The target, a profilin-3-like protein from flatfish (Pleuronectoidei): MSWDGYISNLMAPTASGKIVTSEAAICGIECLSVWAATQGYRSISTDEIRTLVGPRNNFSSCGPKVAGIKTMLLVDKMDDETAYSLNLKTVTDTDGQRYNLCVGKSLKALLVLKGVVGDVGGDLSAKMFTMVDYLKKNNM

The starting design, a helical minibinder of 74 residues: GSEELQKRFDRLKKEIEEYAKDGKDPKKMRELARELFKVQDKAFKSGNKPLVDEMFDFFEEFGEDRLLRYANSN

Structure prediction before any mutation:
Amino acid sequence: MSWDGYISNLMAPTASGKIVTSEAAICGIECLSVWAATQGYRSISTDEIRTLVGPRNNFSSCGPKVAGIKTMLLVDKMDDETAYSLNLKTVTDTDGQRYNLCVGKSLKALLVLKGVVGDVGGDLSAKMFTMVDYLKKNNM
Amino acid sequence: GSEELQKRFDRLKKEIEEYAKDGKDPKKMRELARELFKVQDKAFKSGNKPLVDEMFDFFEEFGEDRLLRYANSN
Repeated sequence: MSWDGYISNLMAPTASGKIVTSEAAICGIECLSVWAATQGYRSISTDEIRTLVGPRNNFSSCGPKVAGIKTMLLVDKMDDETAYSLNLKTVTDTDGQRYNLCVGKSLKALLVLKGVVGDVGGDLSAKMFTMVDYLKKNNM
Repeated sequence: GSEELQKRFDRLKKEIEEYAKDGKDPKKMRELARELFKVQDKAFKSGNKPLVDEMFDFFEEFGEDRLLRYANSN
């Protein structure tokens, strides 16, 4: 089974033609490793995956790292069946930019999305919900 | 329903393959690639795994990055 098709779907424009995703990764929850990713997210580490799949109660005070970049918690609805989304924001980079991230998980996979510049968190959450809901219903 | 979505995929696949031979209408290819991703989104939302898997076979055969570049082009 190849996860590359799922990455391509996550990277595709929205139905209205809006480009919203700049990076995507799909990681195995059990193996704690990247199964498929865009170039910039191939560096997501075992420790970062372990943090994202584990308890999240400290994220409001100490946000997780993703591909080496520290984040801040915005909203945790990862276990909410109407959303399936953990929304994060990166710290400000050297160019003054902050990026929306969205993290979700299915039975077997952890999915991580990085937005393009701008306010795209809602768009990422919509993509995450569609994909996680599908994967869960197919025991994936 | 499910038959309608399958027919849309079959038509889009054929059109994409035909227009790709020529390479002379990138605006049309963008339209077709965007429609293909819309069909895929509907297949996901309806839980149509057989169609999702068939579409993944086409994406792999044609080139996932190629389709994505068309869909994201100006």

The site on the target comprised a helical stretch from Asp4 to Met11, the following loop from Ala12 to Thr21, and a helical patch near the C-terminus bearing Thr130, Met131, Tyr134 and Asn138. The binder met it with helices 2, 3 and 4. At the start, binder Phe44, Val52 and Phe56 gathered around target Tyr6 and Tyr134, while binder Phe37 and Leu68 flanked target Ala12, and binder Gln40 hydrogen-bonded to target Asn9.

All structures and binding effects described here were computed, and none was measured. Every swap was made in the binder and judged against the baseline, the best design up to that point.

## Variant 1: position 38

Lys38→Leu was predicted to leave binding essentially unchanged. The lysine, on helix 2, had rested against Ala15 in the target's loop, and leucine did the same. An alanine can be met by the hydrocarbon stem of lysine as well as by leucine, which may explain why removing the charge mattered so little. The starting design remained the baseline.

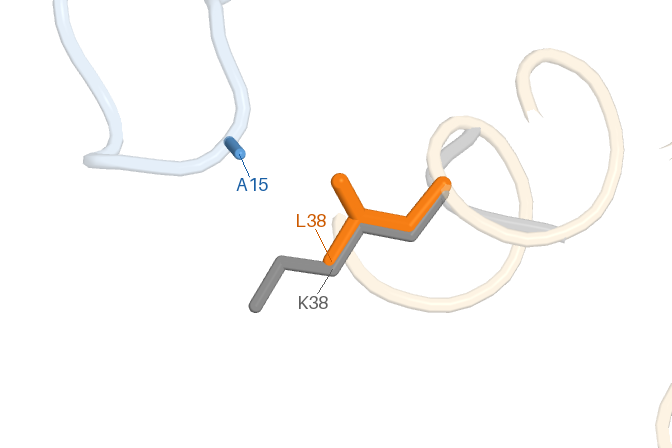
Lys38→Leu beside target Ala15, with the old side chain in gray, the new one in orange and target residues in blue. The close-ups each come from a single predicted structure, whose polar contacts are dashed; the text goes by what most predictions agree on, which may be fewer bonds.

## Variant 2: position 44

For Phe44→Met, the predicted effect on binding was favorable. Both side chains reached from helix 2 to target Tyr6, Asn9, Met131 and Tyr134, although nearby binder Gln40 stopped packing against that asparagine. With the same partners at position 44, the contacts alone did not explain the gain. Flexible methionine may have fitted this largely hydrophobic patch more comfortably than a rigid ring. Met44 was carried forward.

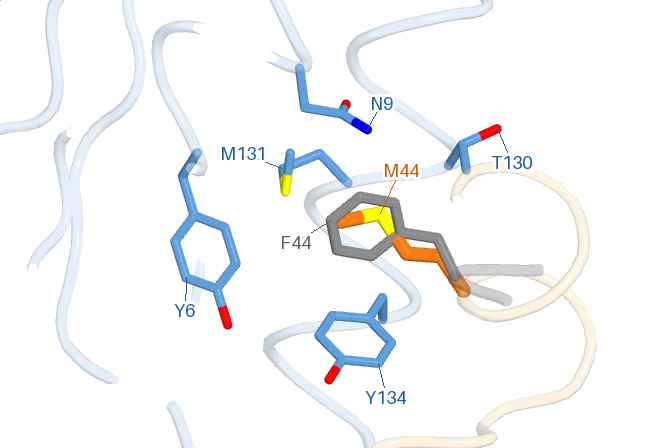
Phe44→Met among target Tyr6, Asn9, Thr130, Met131 and Tyr134.

## Variant 3: positions 34, 44 and 52

Against the baseline, Arg34→Gln / Met44→Arg / Val52→Tyr came out far weaker in the prediction. Binder Arg34 had touched target Pro13, while Met44 and Val52 of the binder had shared target Tyr134. The variant could not be placed reliably, so its contacts were unknown. A charge in the hydrophobic patch and a bulky ring beside it were plausible causes, but neither was tested alone. The swaps were dropped.

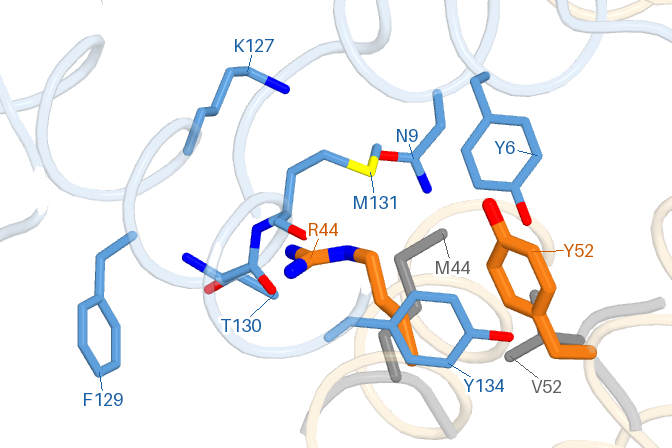
Met44→Arg / Val52→Tyr, with the variant laid onto the earlier pose near target Tyr6, Asn9, Met131 and Tyr134.

## Variant 4: positions 37, 41 and 56

Phe37→Leu / Asp41→Asn / Phe56→Tyr was predicted to weaken binding greatly. On helix 2, the smaller Leu37 kept target Ala12 but lost target Asn9, to which the new Asn41 formed a hydrogen bond. On helix 3, Tyr56 covered target Gly5 and Tyr6 as phenylalanine had.

Elsewhere, binder Met44 came away from target Tyr6 and Asn9, and binder Glu64 left target Ser8 and sat near the like charge of target Asp4. Looser packing and repulsion may have outweighed the added bond. The baseline stood.

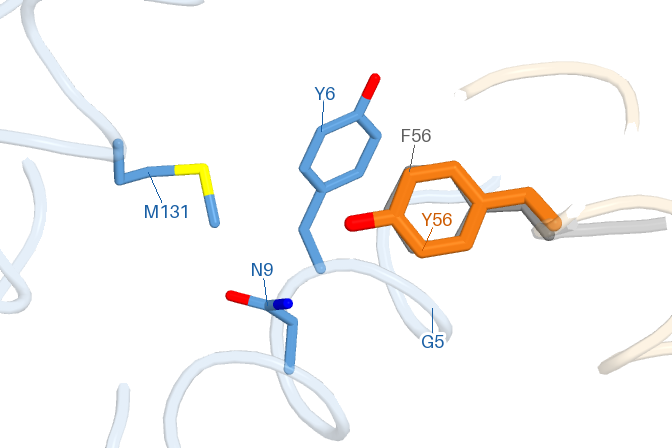
Phe56→Tyr with target Gly5, Tyr6, Asn9 and Met131.

## Variant 5: positions 56, 71 and 72

The computed effect of Phe56→Leu / Ala71→Pro / Asn72→Val was strongly unfavorable. Binder Leu56 still met target Gly5 and Tyr6, and binder Val72 added target Gly17 to the existing contact with Ile19. However, position 71 lost target Pro13, binder Lys38 lost a hydrogen bond to the backbone of target Ala15, and binder Phe37 and Met44 lost target Asn9 and Tyr6, respectively. Proline may have distorted the end of helix 4, or the smaller leucine may have let the binder shift. Nothing was kept.

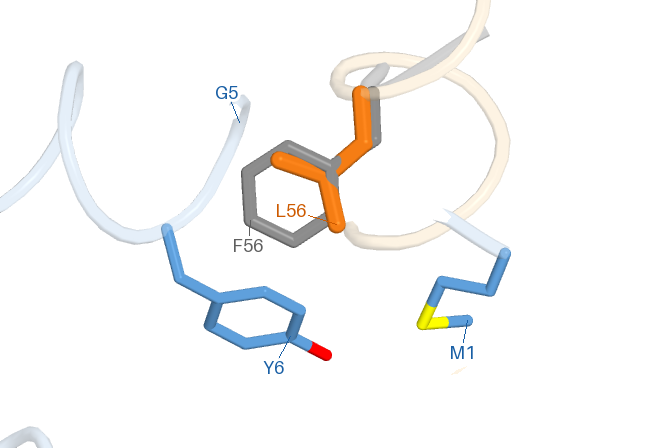
Phe56→Leu near target Met1, Gly5 and Tyr6.

## Variant 6: positions 53, 56 and 64

Relative to the baseline, Asp53→Tyr / Phe56→Leu / Glu64→Asp gave far weaker modelled binding. Asp53 on helix 3 had only grazed the surface, whereas tyrosine hydrogen-bonded to target Asp133 and lay against Lys137. Meanwhile, position 56 gave up its packing against target Gly5 and Tyr6, and the shortened Asp64 hardly reached target Asp4 and Ser8. Binder Lys49 and Leu68 also lost contacts. The new interactions apparently could not replace a close fit along the target's first helix, and the variant was set aside.

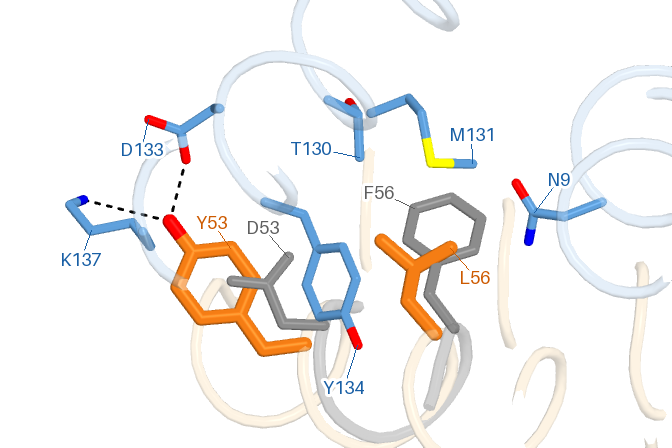
Asp53→Tyr / Phe56→Leu, with the old binder laid onto the new pose near target Thr130, Asp133, Tyr134 and Lys137.

## Variant 7: positions 41, 64 and 72

Asp41→Asn / Glu64→Asn / Asn72→Arg was predicted to strengthen binding. Binder Asp41 had merely brushed target Thr130, but asparagine hydrogen-bonded to target Asn9. Position 64 lost target Ser8 and stayed against target Asp4, now without a negative charge to repel it. Binder Asn72 had touched only target Ile19; the longer arginine also lay along Met11 and Pro13 and hydrogen-bonded to the target backbone at Met11 and Thr21.

Binder Met44 lost target Asn9, and binder Ala71 lost target Pro13. Each swap offered a plausible benefit, though this comparison could not separate them. All three joined Met44 in the baseline.

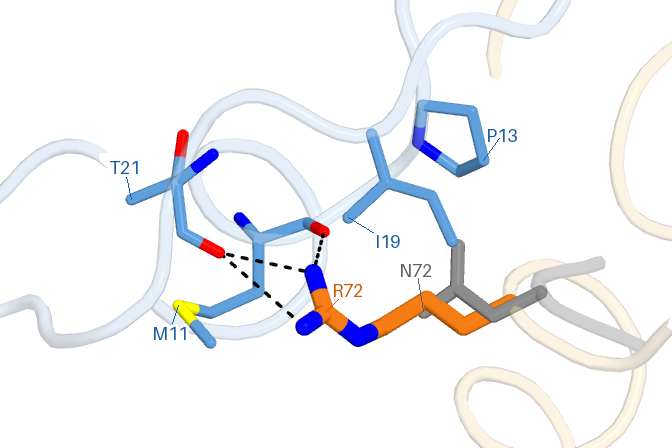
Asn72→Arg with target Met11, Pro13, Ile19 and Thr21.

## Variant 8: positions 37, 38 and 41

For Phe37→Met / Lys38→Arg / Asn41→Asp, the prediction was unfavorable. The ring of Phe37 had spanned target Ser8, Asn9 and Ala12, while methionine reached only the alanine. Binder Arg38 preserved lysine's packing and backbone hydrogen bond at target Ala15, but restoring Asp41 removed its position's bond to target Asn9. Binder Lys49 and Leu68 also lost some packing. Poorer coverage around target Asn9 was a likely cause, with the shares of positions 37 and 41 unresolved. The baseline was retained.

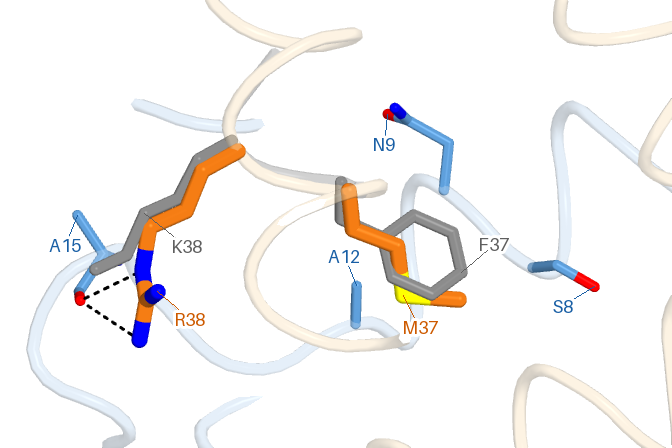
Phe37→Met / Lys38→Arg alongside target Ser8, Asn9, Ala12 and Ala15.

## Variant 9: position 56

Phe56→Met was about equivalent to the baseline in predicted binding. Methionine took over the ring's contacts with target Gly5 and Tyr6, and binder Met44 regained target Asn9. Glycine leaves the helix backbone exposed, and a long nonpolar chain seemed to cover it as well as an aromatic ring did. With no clear gain, Phe56 stayed.

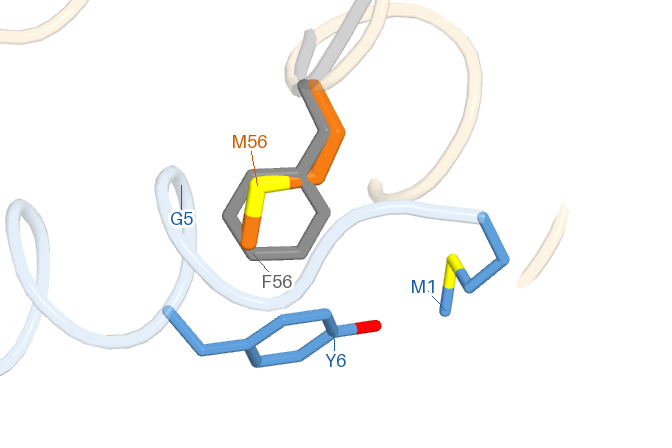
Phe56→Met next to target Met1, Gly5 and Tyr6.

## Variant 10: position 53

Asp53→Glu left modelled binding much as it was. Aspartate had skimmed target Tyr6 and Tyr134, and the longer acid skimmed only the latter. Binder Met44 gained target Thr130 and binder Asn64 bonded to target Ser8, while binder Lys49 lost target Tyr134. The result suited a conservative change at the rim of the interface, and Asp53 was kept.

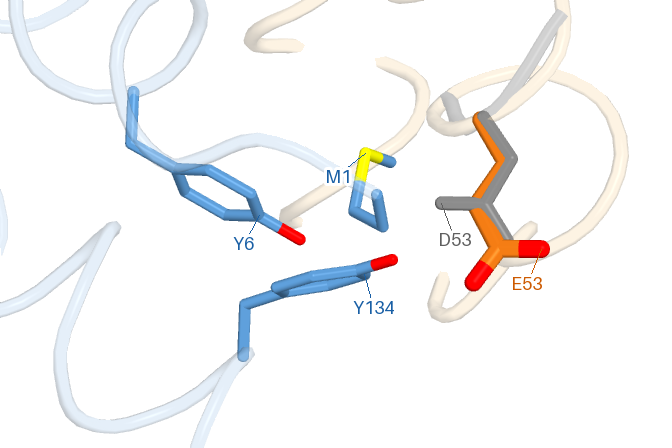
Asp53→Glu near target Met1, Tyr6 and Tyr134.

## Variant 11: position 38

Lys38→Ala had no appreciable predicted effect. Shortening the side chain removed both the packing against target Ala15 and the hydrogen bond to its backbone. Such a bond at the edge of a site competes with water, so it may have been worth little. The baseline kept Lys38.

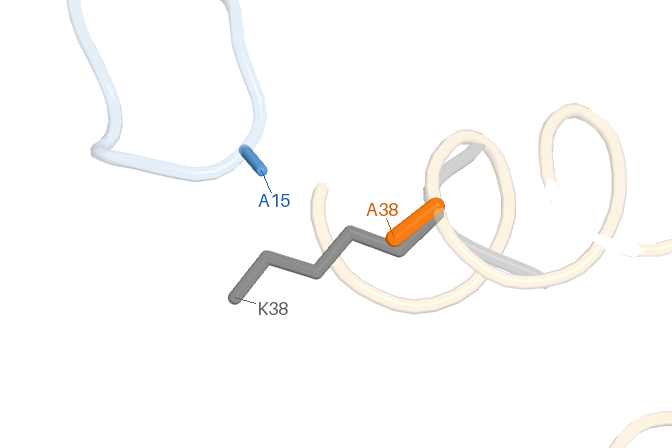
Lys38→Ala opposite target Ala15.

## Variant 12: position 34

Compared with the baseline, Arg34→Ala was computed to bind about equally well. Arginine had leaned from helix 2 onto target Pro13, and alanine made no lasting contact. That interaction appeared dispensable, which suggested that the loss in variant 3 came mainly from position 44 or 52. The swap was not adopted.

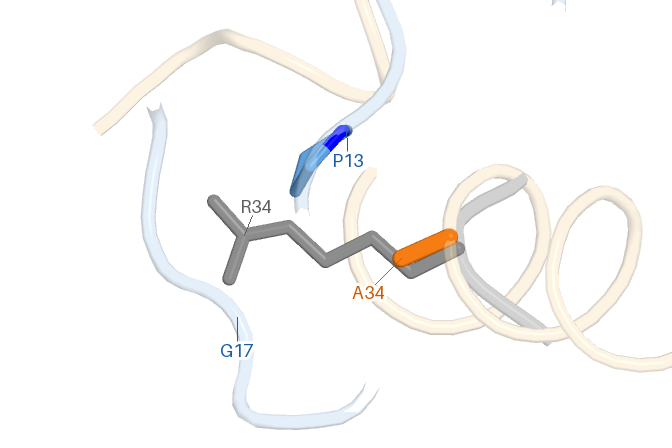
Arg34→Ala with target Pro13 and Gly17.

## Variant 13: position 37

Phe37→Arg sharply weakened predicted binding. Arginine held on to target Ala12 but gave up Ser8 and Asn9. Binder Arg34, Asn64 and Leu68 lost target Pro13, Asp4 and Ser8, respectively, while binder Asp53 and Phe56 picked up target Met1. As a lone swap, this tied the loss to position 37. A charged, flexible chain was probably a poor substitute for a flat hydrophobic face against the target helix. Phe37 remained.

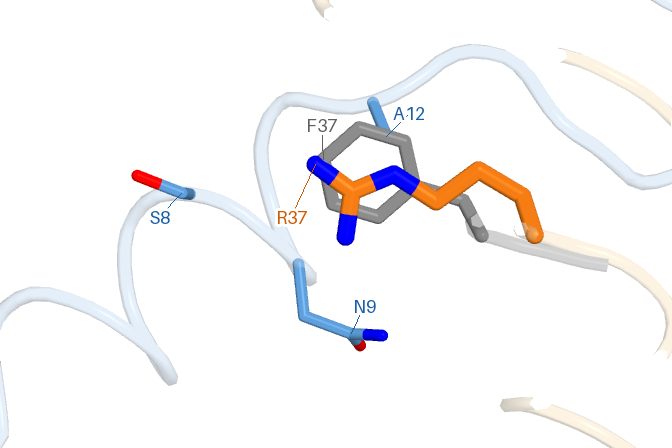
Phe37→Arg beside target Ser8, Asn9 and Ala12.

## Variant 14: positions 38, 44 and 45

The modelled effect of Lys38→Pro / Met44→Lys / Lys45→Glu was highly unfavorable. The binder took a different pose, with positions 38 and 45 detached from target Ala15 and Thr130. Binder Lys44 lay away from the hydrophobic patch, touching target Ser43 and bonding to the backbone of target Arg42 and Ile44. A proline within helix 2, a charge replacing methionine and a charge reversal could each have disrupted the original fit. None was carried forward.

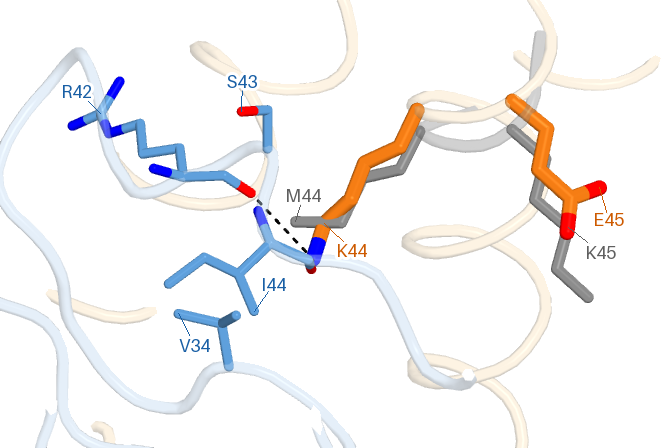
Met44→Lys / Lys45→Glu, with the old binder laid onto the new pose near target Val34, Arg42, Ser43 and Ile44.

## Variant 15: positions 34, 38 and 44

Arg34→Tyr / Lys38→Arg / Met44→Phe was predicted to bind more weakly than the baseline. Binder Tyr34 packed against target Pro13 and Gly17 and bonded to the loop's backbone, while binder Arg38 scarcely reached target Ala15. Binder Phe44 and Gln40 again packed against target Asn9, but binder Asn41 lost its bond there and Asn64 left target Asp4. The returning ring may have disturbed its neighbors, consistent with variant 2, although its role was not isolated here. The baseline held.

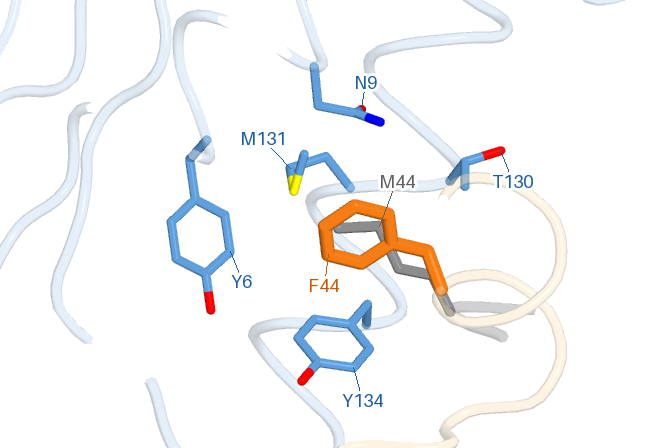
Met44→Phe among target Tyr6, Asn9, Thr130, Met131 and Tyr134.

## Variant 16: positions 44, 49 and 72

Met44→Trp / Lys49→Leu / Arg72→Trp greatly weakened computed binding. No dependable pose emerged, leaving only the old contacts as a guide. Tryptophan may have been too large for methionine's place among target Tyr6, Met131 and Tyr134. The other swaps removed a lysine that had lain against target Tyr134 and Asn138 and an arginine that had bonded to the target backbone. All were discarded.

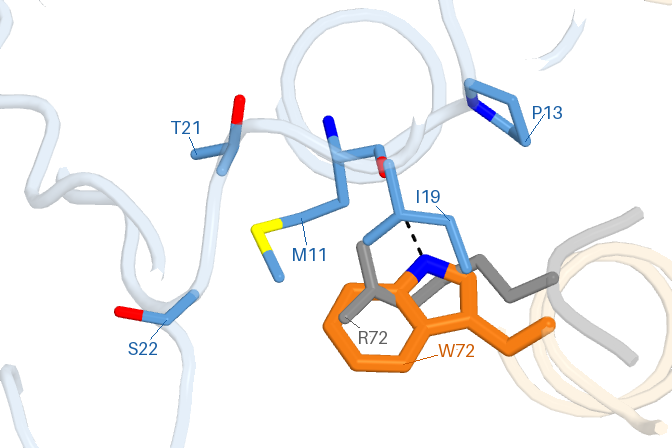
Arg72→Trp with target Met11, Pro13, Ile19, Thr21 and Ser22.

## Variant 17: position 72

For Arg72→Asn, the prediction was essentially no effect. Asparagine kept only target Ile19, giving up the backbone bonds to target Met11 and Thr21, while binder Ala71 returned to target Pro13. Arginine's extensive contacts therefore seemed to add little, and the gain in variant 7 more likely came from binder Asn41, Asn64 or both. Arg72 stayed in the baseline.

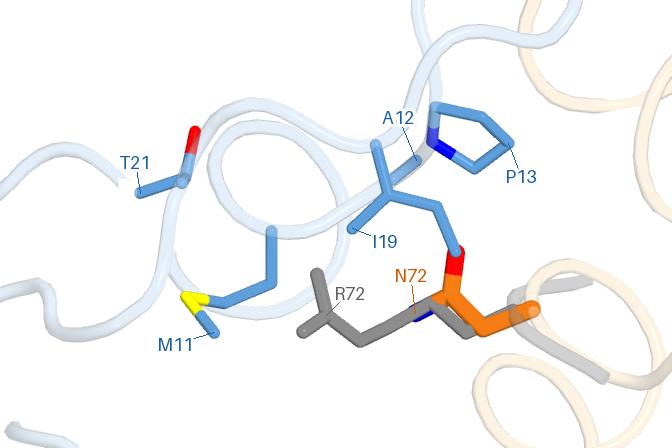
Arg72→Asn near target Met11, Ala12, Pro13, Ile19 and Thr21.

## Variant 18: positions 37, 44 and 72

Against the baseline, Phe37→Tyr / Met44→Gln / Arg72→Gln showed weaker predicted binding. Binder Tyr37 kept target Asn9 and Ala12 but lost Ser8, and binder Arg34 left target Pro13. Binder Gln72 retained part of arginine's contacts, including the backbone bond to target Met11. Binder Gln44, close to methionine in size but polar, kept target Tyr134 and lost Tyr6 and Met131. Since position 72 had tolerated a shorter amide, added polarity at 37 or 44 was the likelier cause. The swaps were not kept.

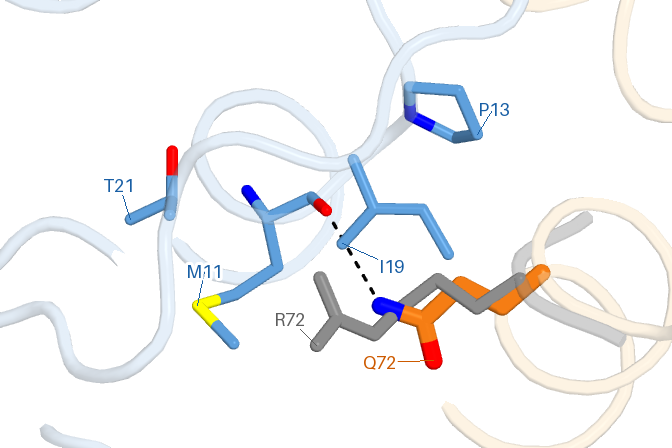
Arg72→Gln beside target Met11, Pro13, Ile19 and Thr21.

## The resulting design

The best design was variant 7, carrying Asp41→Asn / Phe44→Met / Glu64→Asn / Asn72→Arg. It was predicted to bind far better than the starting design, and its interface was modelled with confidence.

Its sequence: GSEELQKRFDRLKKEIEEYAKDGKDPKKMRELARELFKVQNKAMKSGNKPLVDEMFDFFEEFGNDRLLRYARSN

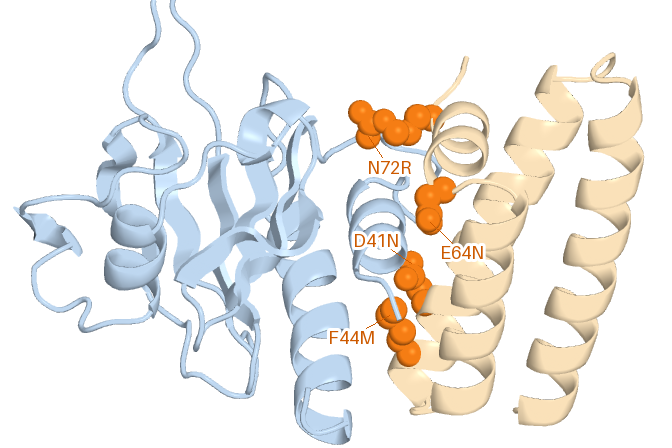
The whole final complex, with the target in pale blue, the binder in pale orange and the side chains changed from the start as orange spheres.

## What the target favored

The predictions favored nonpolar side chains at binder positions 37, 44 and 56. Phenylalanine did best at 37, across target Ser8, Asn9 and Ala12. Methionine outperformed phenylalanine at 44, among target Tyr6, Met131 and Tyr134. Either served at 56, over target Gly5 and Tyr6. Around this core, the best design used neutral amides: Gln40 and Asn41 bonded to target Asn9, and binder Asn64 sat beside target Asp4, though neither asparagine was tested alone. Binder positions 34, 38, 53 and 72 tolerated the single swaps tried, even where hydrogen bonds disappeared.

The clearest thing to avoid was arginine at 37. Charged, polar or very bulky residues at 44, leucine or tyrosine at 56, and prolines in the helices also accompanied predicted losses, but only in combined swaps. Overall, the predictions favored keeping the binder closely packed against the target's first helix and the adjoining hydrophobic patch over adding contacts at the rim.